# Reworking an antibody against a bacterial STAS domain

The target was a bacterial STAS domain-containing protein: MGHFQVDIQFADDVAIFKTSGYINDLGGEKIEKQCEDVLREGYRKVIINLSDSPIINSIGISILIGIVDRINKAEGNVFFTNVTNSNSRVFDFMGLSKYAPIFRTVEDAVRHVSGQA

The starting design was an antibody Fv with these heavy and light variable domains: VH: QVQLVQSGGGVVQPGRSLKLSCLASGYNFDDYAMNWVKQRPGRGLEWIGRISSNGRLIHYNQDFKDRFTISRDKSKNTLYLQMNSLRPEDTAVYYCARLDLFYLFDWGQGTLVTVSS VL: DIQMTQSPSTLSASVGDRVTITCKASENIYDVLSWYQQKPGKAPKLLIYGASTLQTGVPSRFSGSGSGTDFTLTISSLQPDDFATYYCGQGMRPPGTFGQGTKVEVK

Co-folded model of the target and the binder:
């Protein structure tokens, strides 16, 4: 058991990924695949809910940076939610939070996106 | 207070077209996705489709995809349902509804469409 | 597609009765479940969202519970205004889907 999973929900024009499990190279690649799928369907706003993925290794971080870059280049935006304090510090150190803002909850992120005209 | 005022229904012959309207007030129309829901006489609720707040993403129930088109006009605060090639089974009350997150918070009063020879 | 199944289809009850309606989803929908009330000739009205959160203006005799695939709507003491048809629904993944409805009628 312990399989990495990405569950997907849609609110308005936002795709919401809830990841479960360890974000390493394999987990990161599954997130990346989902991002490509929703981009193909026309989504440009992606929320990544990390409530069930508290552990992310350095390869996983690198993949997340690549995902944010890929979506930003498609004129989209990425947001993270439910990030642990330790992961938040890593995101800040790596400069990731500058390009992909962190919100406490999915609801906060969705409200921010809807209210940002 | 949120109001969704519907219009455009009536009695039509098979093969004809109708365009239903849903005028929104009491909230910022541009901030929310909108849905159409069908209810045949004496039957349950059937989802037709939804359109994102910016109008760029539209999802349809496969049963309606070929004949129904959802659109919105931000300048008129109005949601539309274009129904083509109408059939007797399209006889129903059609509701518009405002989507917030995943839920239909506000509903229009419904518009009756009757398709008969 | 996520299928929503309600039970029972029809329920006969008297004022003051405790009424329970169940809704089962064909796959995990977490707590992303809504309940709607519809009276004859009227539009549906949102009662409960997020499985258990009452919409503004909904009387406290209504409550919702459950998560995953099994959900329940409860009316603790049925009132005359509560005779109606009730629907569960999910909108987290297109296509949105509704249960077939539960008609609560006077005994």
């Amino acid at each position: 058991m312990g399989h990495f999973q990405v569950d997907i929900q849609f609110a308005d024009d936002v795709a919401i990924f809830k990841t479960s499990g360890y974000i390493n190279d394999l987990g990161g690649e599954k997130i990346e695949k989902q991002c490509e799928d929703v981009l193909r369907e026309g989504y440009r706003k992606v929320i990544i809910n990390l409530s069930d993925s508290p552990i992310i290794n350095s390869i996983g971080i690198s993949i997340l940076i690549g995902i944010v870059d890929r979506i930003n280049k498609a004129e989209g935006n990425v947001f993270f939610t439910n990030v642990t304090n330790s992961n938040s510090r890593v995101f800040d150190f790596m400069g990731l939070s500058k390009y992909a803002p962190i919100f406490r909850t999915v609801e906060d992120a969705v409200r921010h996106v809807s209210g940002q005209a | 207070q949120v109001q969704l005022v519907q219009s455009g229904g009536g009695v039509v012959q098979p093969g004809r077209s109708l365009k239903l309207s849903c005028l929104a007030s009491g909230y910022n129309f541009d901030d929310y996705a909108m849905n159409w829901v069908k209810q045949r006489p004496g039957r349950g609720l059937e989802w037709i489709g939804r359109i994102s707040s910016n109008g760029r993403l539209i999802h349809y129930n496969q049963d309606f995809k070929d004949r129904f088109t959802i659109s919105r006009d931000k300048s008129k605060n109005t949601l539309y349902l274009q129904m083509n090639s109408l059939r007797p089974e399209d006889t129903a009350v059609y509701y518009c509804a405002r989507l917030d997150l995943f839920y239909l918070f506000d509903w229009g009063q419904g518009t009756l469409v009757t398709v008969s020879s | 597609d996520i299928q929503m199944t309600q039970s029972p289809s029809t329920l006969s009850a008297s004022v003051g009765d405790r009424v329970t309606i169940t809704c089962k989803a064909s796959e995990n929908i977490y707590d992303v479940l809504s309940w709607y009330q519809q009276k004859p000739g009227k539009a549906p009205k949102l009662l409960i969202y997020g499985a258990s959160t009452l919409q503004t203006g909904v009387p406290s005799r209504f409550s919702g519970s459950g998560s995953g695939t099994d959900f329940t709507l409860t009316i603790s003491s049925l009132q005359p205004d509560d005779f109606a048809t009730y629907y569960c629904g999910q909108g987290m993944r297109p296509p949105g889907t509704f249960g077939q409805g539960t008609k609560v009628e006077v005994k």

Binder residues carry the prefix H: or L: for the heavy or light chain, and target residues carry none. Numbering runs sequentially along each chain, without following an antibody scheme. All structures and outcomes here were predicted by computer, and none was checked in the laboratory.

The starting design sat across a target strand, two loops and a helix. The light chain followed the strand: L:Y30 hydrogen-bonded to D7, L:R93 lay against I8, and L:M92 and L:P94 met F10. In CDR-H3, H:F102 covered Q9, F10, A11 and I16, while H:L101 reached V110 on the helix. CDR-H2 faced the loops, with hydrogen bonds from H:S53 to D12, H:N54 to D13 and H:H59 to Y43.

Each round made one or two swaps in the reference, meaning the best design up to that point, and was compared with it.

## CDR-H3, CDR-H1 and the helix

Round 1 combined L to I at position 101 of the heavy chain with G to A at position 91 of the light chain. H:L101 had rested on V110, and L:G91 had grazed F10. The variant was expected to be a stronger binder and became the reference, carrying both swaps forward.

H:I101 lay against E107, V110 and R111, while L:A91 still only grazed F10, and L:R93 lost its packing against I8. Isoleucine branches closer to the backbone than leucine, and alanine restricts a loop more than glycine does. Either change could have mattered, and the pairing left the credit undecided.

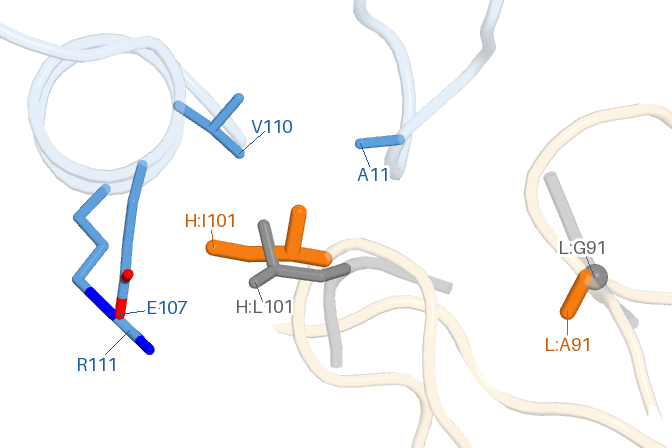
L to I at H:101 and G to A at L:91, shown with A11, E107, V110 and R111, with old side chains gray, new ones orange and target residues blue. Here and below, any dashes link polar atoms that lie close in one sampled model; some don't hold up in repeat predictions, and the text doesn't count them.

Round 2 tried D to W at position 100 of the heavy chain, where the aspartate had formed a salt bridge with R111. A far weaker binder was expected, and the swap was dropped. The variant could not be placed on the target with confidence. Tryptophan removed the negative charge facing the arginine and added a large ring, so lost charge pairing and crowding were both plausible causes.

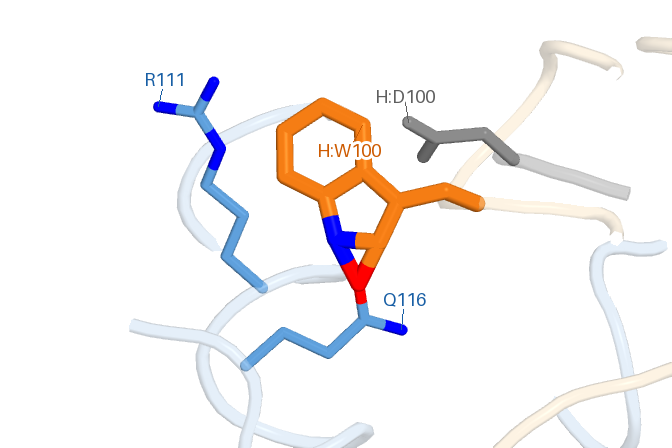
D to W at H:100, shown with R111 and Q116.

Round 3 changed CDR-H1, with D to E at position 31 and Y to L at position 32. H:D31 had only brushed D12 and S114, and H:Y32 had brushed R111. The variant was expected to bind about as well as the reference, which stayed in place. H:E31 kept the same faint contacts, and H:L32 just reached D12. The pair apparently traded one loose fit for another.

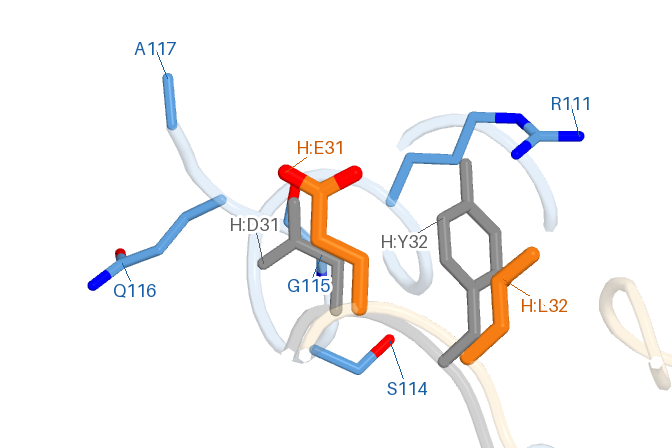
D to E at H:31 and Y to L at H:32, shown with R111 and the stretch from S114 to A117.

## CDR-H2 and the two third loops

In round 4, the heavy chain received R to A at position 50 and N to S at position 54. H:R50 had lightly touched F10 and A11, and H:N54 had hydrogen-bonded to D13. This design was expected to be a much weaker binder and was set aside.

No reliable binding mode emerged. Serine may have been too short to reach D13, and removing the arginine took a positive charge from an acidic neighbourhood. The two effects could not be separated.

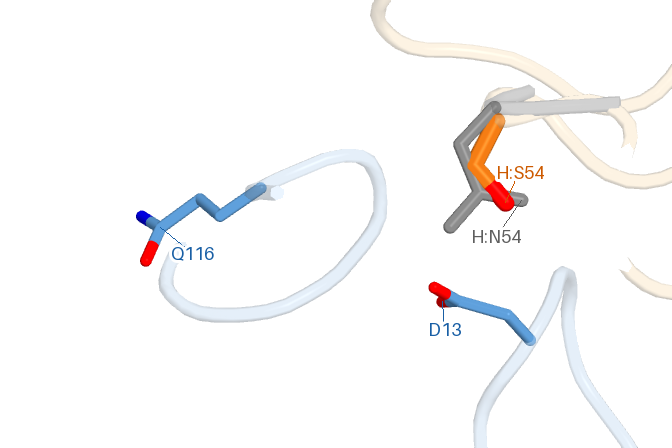
N to S at H:54, shown with D13 and Q116 in an overlay of the two designs.

Round 5 made L to M at position 57 of the heavy chain, whose leucine had lain against D13, G42 and Y43. Predicted binding was essentially unchanged, so leucine stayed. Methionine covered the same residues, suggesting that either nonpolar side chain could fill this spot.

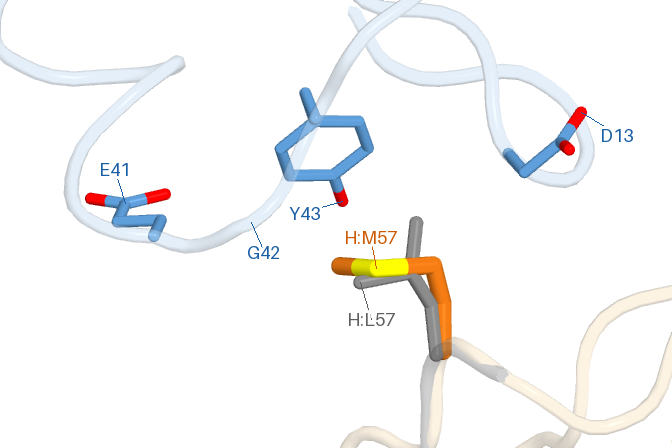
L to M at H:57, shown with D13, E41, G42 and Y43.

Round 6 paired I to N at position 101 of the heavy chain with A to G at position 91 of the light chain. H:I101 had packed against E107, V110 and R111, while L:A91 had skimmed F10. The expectation was a far weaker binder, and neither swap was kept.

The complex had no dependable modelled arrangement. Glycine at L:91 had been compatible with the starting pose, which made asparagine the likelier cause. Its polar amide would be a poor match for V110 and the carbon stretches of E107 and R111.

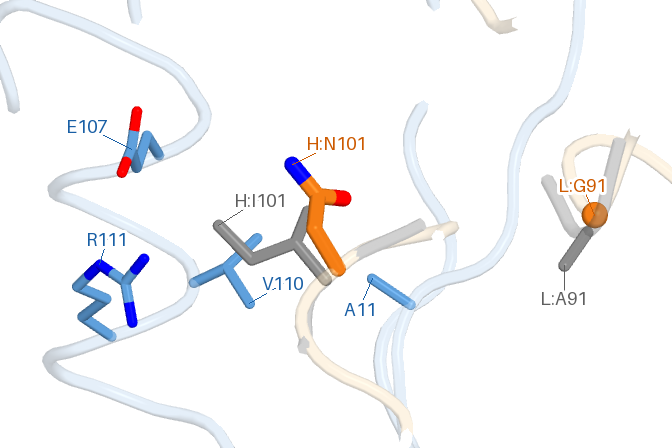
I to N at H:101 and A to G at L:91, shown with A11, E107, V110 and R111 in an overlay of the two designs.

Round 7 introduced S to H at position 52 of the heavy chain, where serine had nestled against D12 and D13. This single swap was expected to give a much weaker binder and was rejected. Where the variant would sit became uncertain. The ring was probably too large for the space, and may have disturbed the neighbouring hydrogen bonds from H:S53 and H:N54.

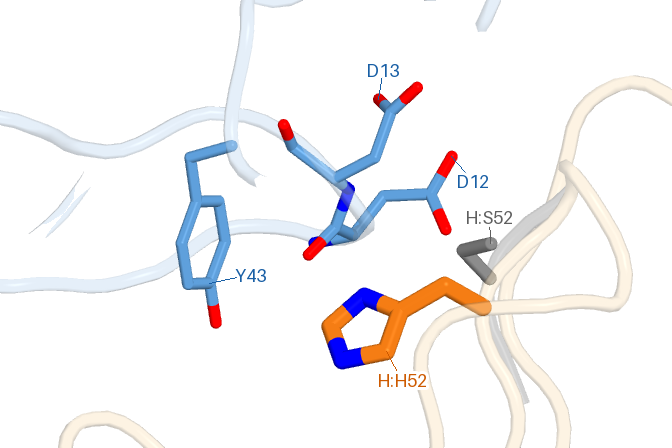
S to H at H:52, shown with D12, D13 and Y43.

Round 8 tested R to N at position 93 of the light chain. In the reference, this arginine had hydrogen-bonded to the backbone of I8. The variant was expected to be neither stronger nor weaker, and arginine was retained. L:N93 made only glancing contact with I8, Q9 and F10. The lost bond apparently contributed little, perhaps because water could take its place.

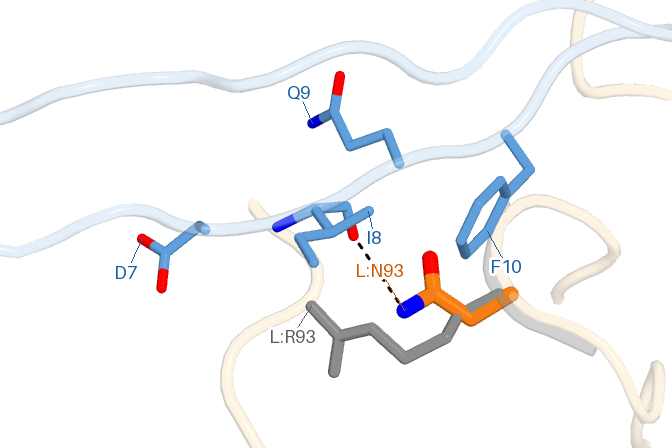
R to N at L:93, shown with D7, I8, Q9 and F10.

## The heavy-chain loops and the target's C-terminal region

Round 9 made D to L at position 31 of the heavy chain, where aspartate had been in faint contact with D12 and S114. The result was expected to be a stronger binder, and it became the new reference.

H:L31 packed against Q116 and hydrogen-bonded to it through its own backbone, and H:Y32 also came to rest on Q116. Leucine offered a nonpolar surface and removed a negative charge near D12. Either could explain why it was favored when the still acidic glutamate of round 3 had brought no apparent gain.

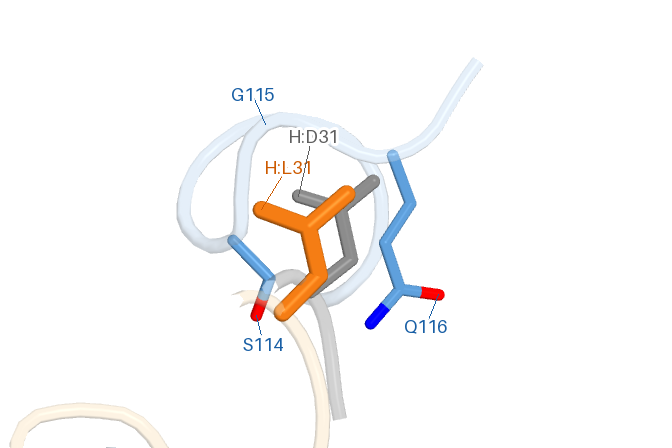
D to L at H:31, shown with S114, G115 and Q116.

Round 10 combined G to S at position 55 with I to L at position 101, both in the heavy chain. H:G55 had made no consistent target contact, and H:I101 had lain against E107 and R111. The pair was expected to make a far weaker binder and was discarded.

The prediction did not settle on a trustworthy pose. Since the starting design had accommodated leucine at H:101, suspicion fell on the serine. Glycine permits backbone angles that other residues resist, and CDR-H2 may have needed them to keep its shape.

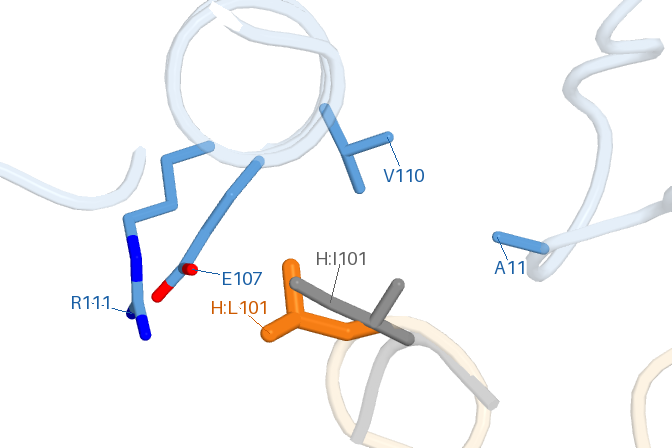
I to L at H:101, shown with A11, E107, V110 and R111.

Round 11 brought Y to F at position 32 and I to E at position 101 of the heavy chain. The tyrosine had packed against Q116, and the isoleucine against E107 and R111. Again a much weaker binder was expected, leaving the reference as it was.

No convincing placement was found. Phenylalanine removed only a hydroxyl, whereas glutamate put a negative charge beside E107 and H:D100. The glutamate was the more plausible cause, despite the nearby R111, though it was not tested alone.

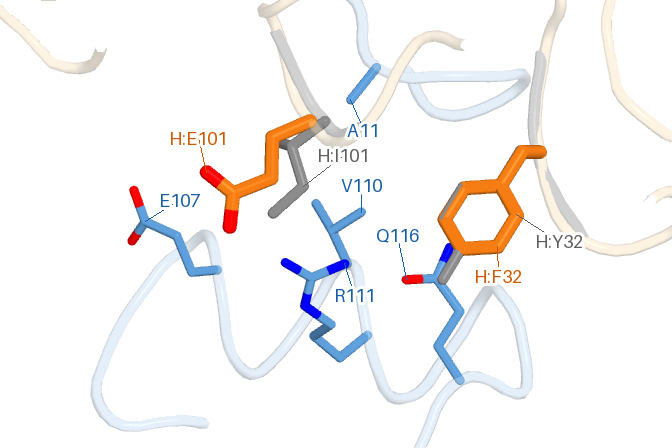
I to E at H:101 and Y to F at H:32, shown with A11, E107, V110, R111 and Q116 in an overlay of the two designs.

## CDR-L1 and the heavy-chain contacts across the site

Round 12 joined F to V at position 105 of the heavy chain with V to Y at position 32 of the light chain. H:F105 had no lasting target contact, and L:V32 had only just reached Q9. This variant was expected to be a stronger binder, so it took over as the reference with both swaps.

L:Y32 packed against Q9, while H:V105 stayed clear of the target. The longer side chain plausibly closed a gap over the strand, but an indirect effect of H:V105 on CDR-H3 could not be excluded.

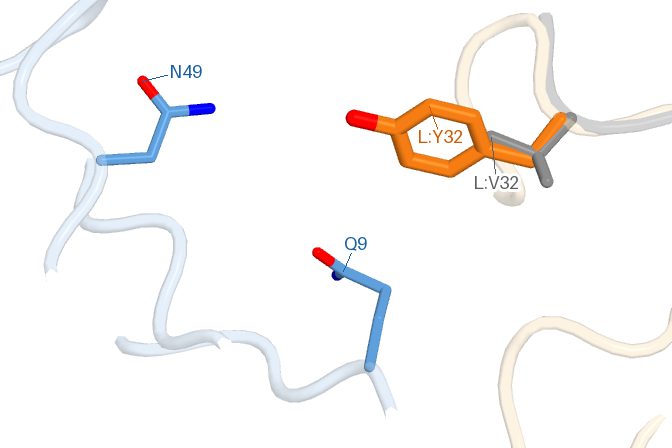
V to Y at L:32, shown with Q9 and N49.

Round 13 tried I to L at position 101 of the heavy chain with D to N at position 31 of the light chain. H:I101 had rested on E107, and L:D31 had no regular target contact. Expected binding stayed about level, and the reference was kept.

H:L101 packed against E107 and V110, and L:N31 remained out of contact. Leucine and isoleucine thus seemed similarly suitable. That added to the suspicion of H:S55 in round 10 and cautioned against crediting isoleucine alone for round 1.

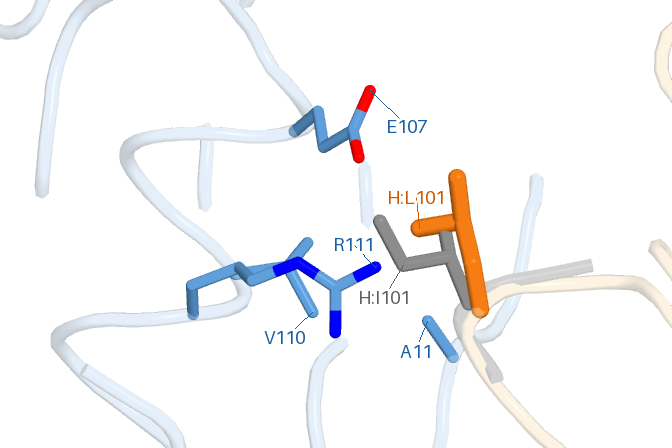
I to L at H:101, shown with A11, E107, V110 and R111.

Round 14 made R to F at position 50 and S to Y at position 52 of the heavy chain. In this reference, H:R50 had hydrogen-bonded to the backbone of F10, and H:S52 had lain against D13. The variant was expected to be a weaker binder and was not adopted.

The antibody took up a different pose. H:F50 packed against G42, while H:Y52 lay on G42 and Y43 and hydrogen-bonded to the G42 backbone. The rings probably did not fit the original arrangement, as with histidine in round 7, and the new contacts apparently did not compensate.

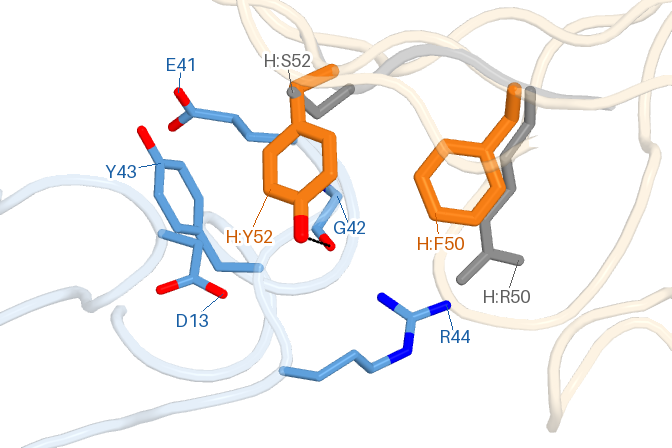
S to Y at H:52 and R to F at H:50, shown with D13 and the stretch from E41 to R44 in an overlay of the two designs.

Round 15 tested Y to R at position 32 of the light chain, where tyrosine had packed against Q9. An equally strong binder, more or less, was expected, so tyrosine stayed.

L:R32 hydrogen-bonded to Q9 and formed a salt bridge with E107. H:I101 gained contact with V110, but H:R50 lost its bond to the F10 backbone. That loss, together with the cost of stripping water from charged groups, may have offset the gains.

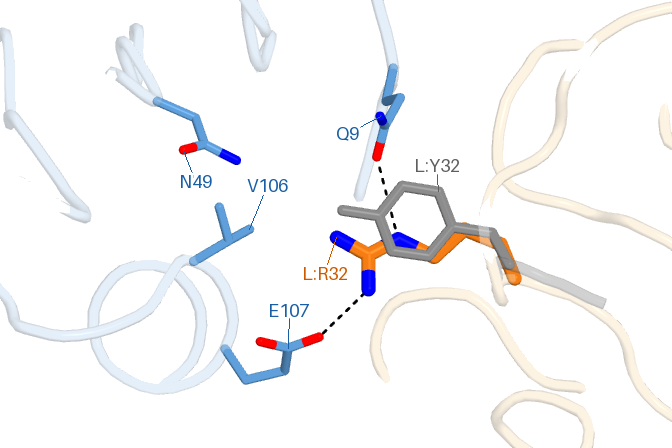
Y to R at L:32, shown with Q9, N49, V106 and E107.

## The resulting interface

The best design overall came from round 12: VH: QVQLVQSGGGVVQPGRSLKLSCLASGYNFDLYAMNWVKQRPGRGLEWIGRISSNGRLIHYNQDFKDRFTISRDKSKNTLYLQMNSLRPEDTAVYYCARLDIFYLVDWGQGTLVTVSS VL: DIQMTQSPSTLSASVGDRVTITCKASENIYDYLSWYQQKPGKAPKLLIYGASTLQTGVPSRFSGSGSGTDFTLTISSLQPDDFATYYCGQAMRPPGTFGQGTKVEVK

It differed from the start by H:L31, H:I101, H:V105, L:A91 and L:Y32. It was expected to be a far stronger binder than the starting design, and its interface was modelled with confidence. The Q116 contacts of round 9 were no longer among its main interactions.

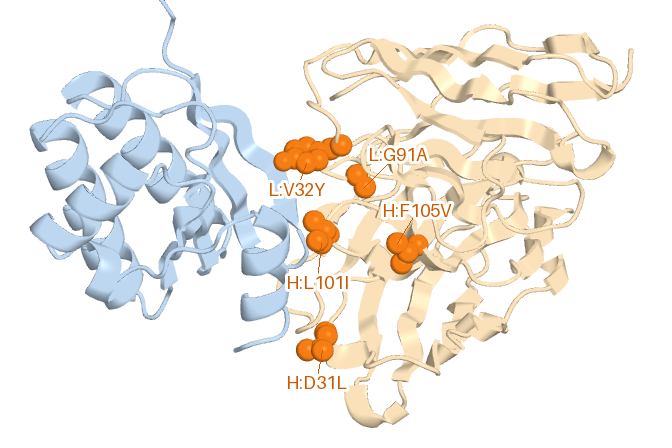
The whole final complex, with the target pale blue, the binder pale orange and the side chains that differ from the start as orange spheres.

## What this target wants

Along the strand, the predictions favored designs with the H:F102 ring over Q9, F10, A11 and I16, L:Y30 bonded to D7, and L:M92 paired backbone to backbone with F10. These residues were never varied, so the case for them rested on contacts alone. At L:32, tyrosine and arginine, both long enough to reach Q9, did about equally well.

At the helix, the predictions favored aspartate at H:100 opposite R111 and a branched nonpolar residue at H:101. Around D12 and D13, they favored small serine at H:52, hydrogen-bonding side chains at H:53 and H:54, and leucine over aspartate at H:31. The best design also kept H:R50, H:G55 and the H:H59 bond to Y43, while H:57 and L:93 allowed some latitude.

The predictions argued most directly against tryptophan at H:100 and histidine at H:52. With less certainty, because the swaps came in pairs, they also argued against polar or acidic residues at H:101, tyrosine at H:52, and replacing H:R50, H:N54 or H:G55.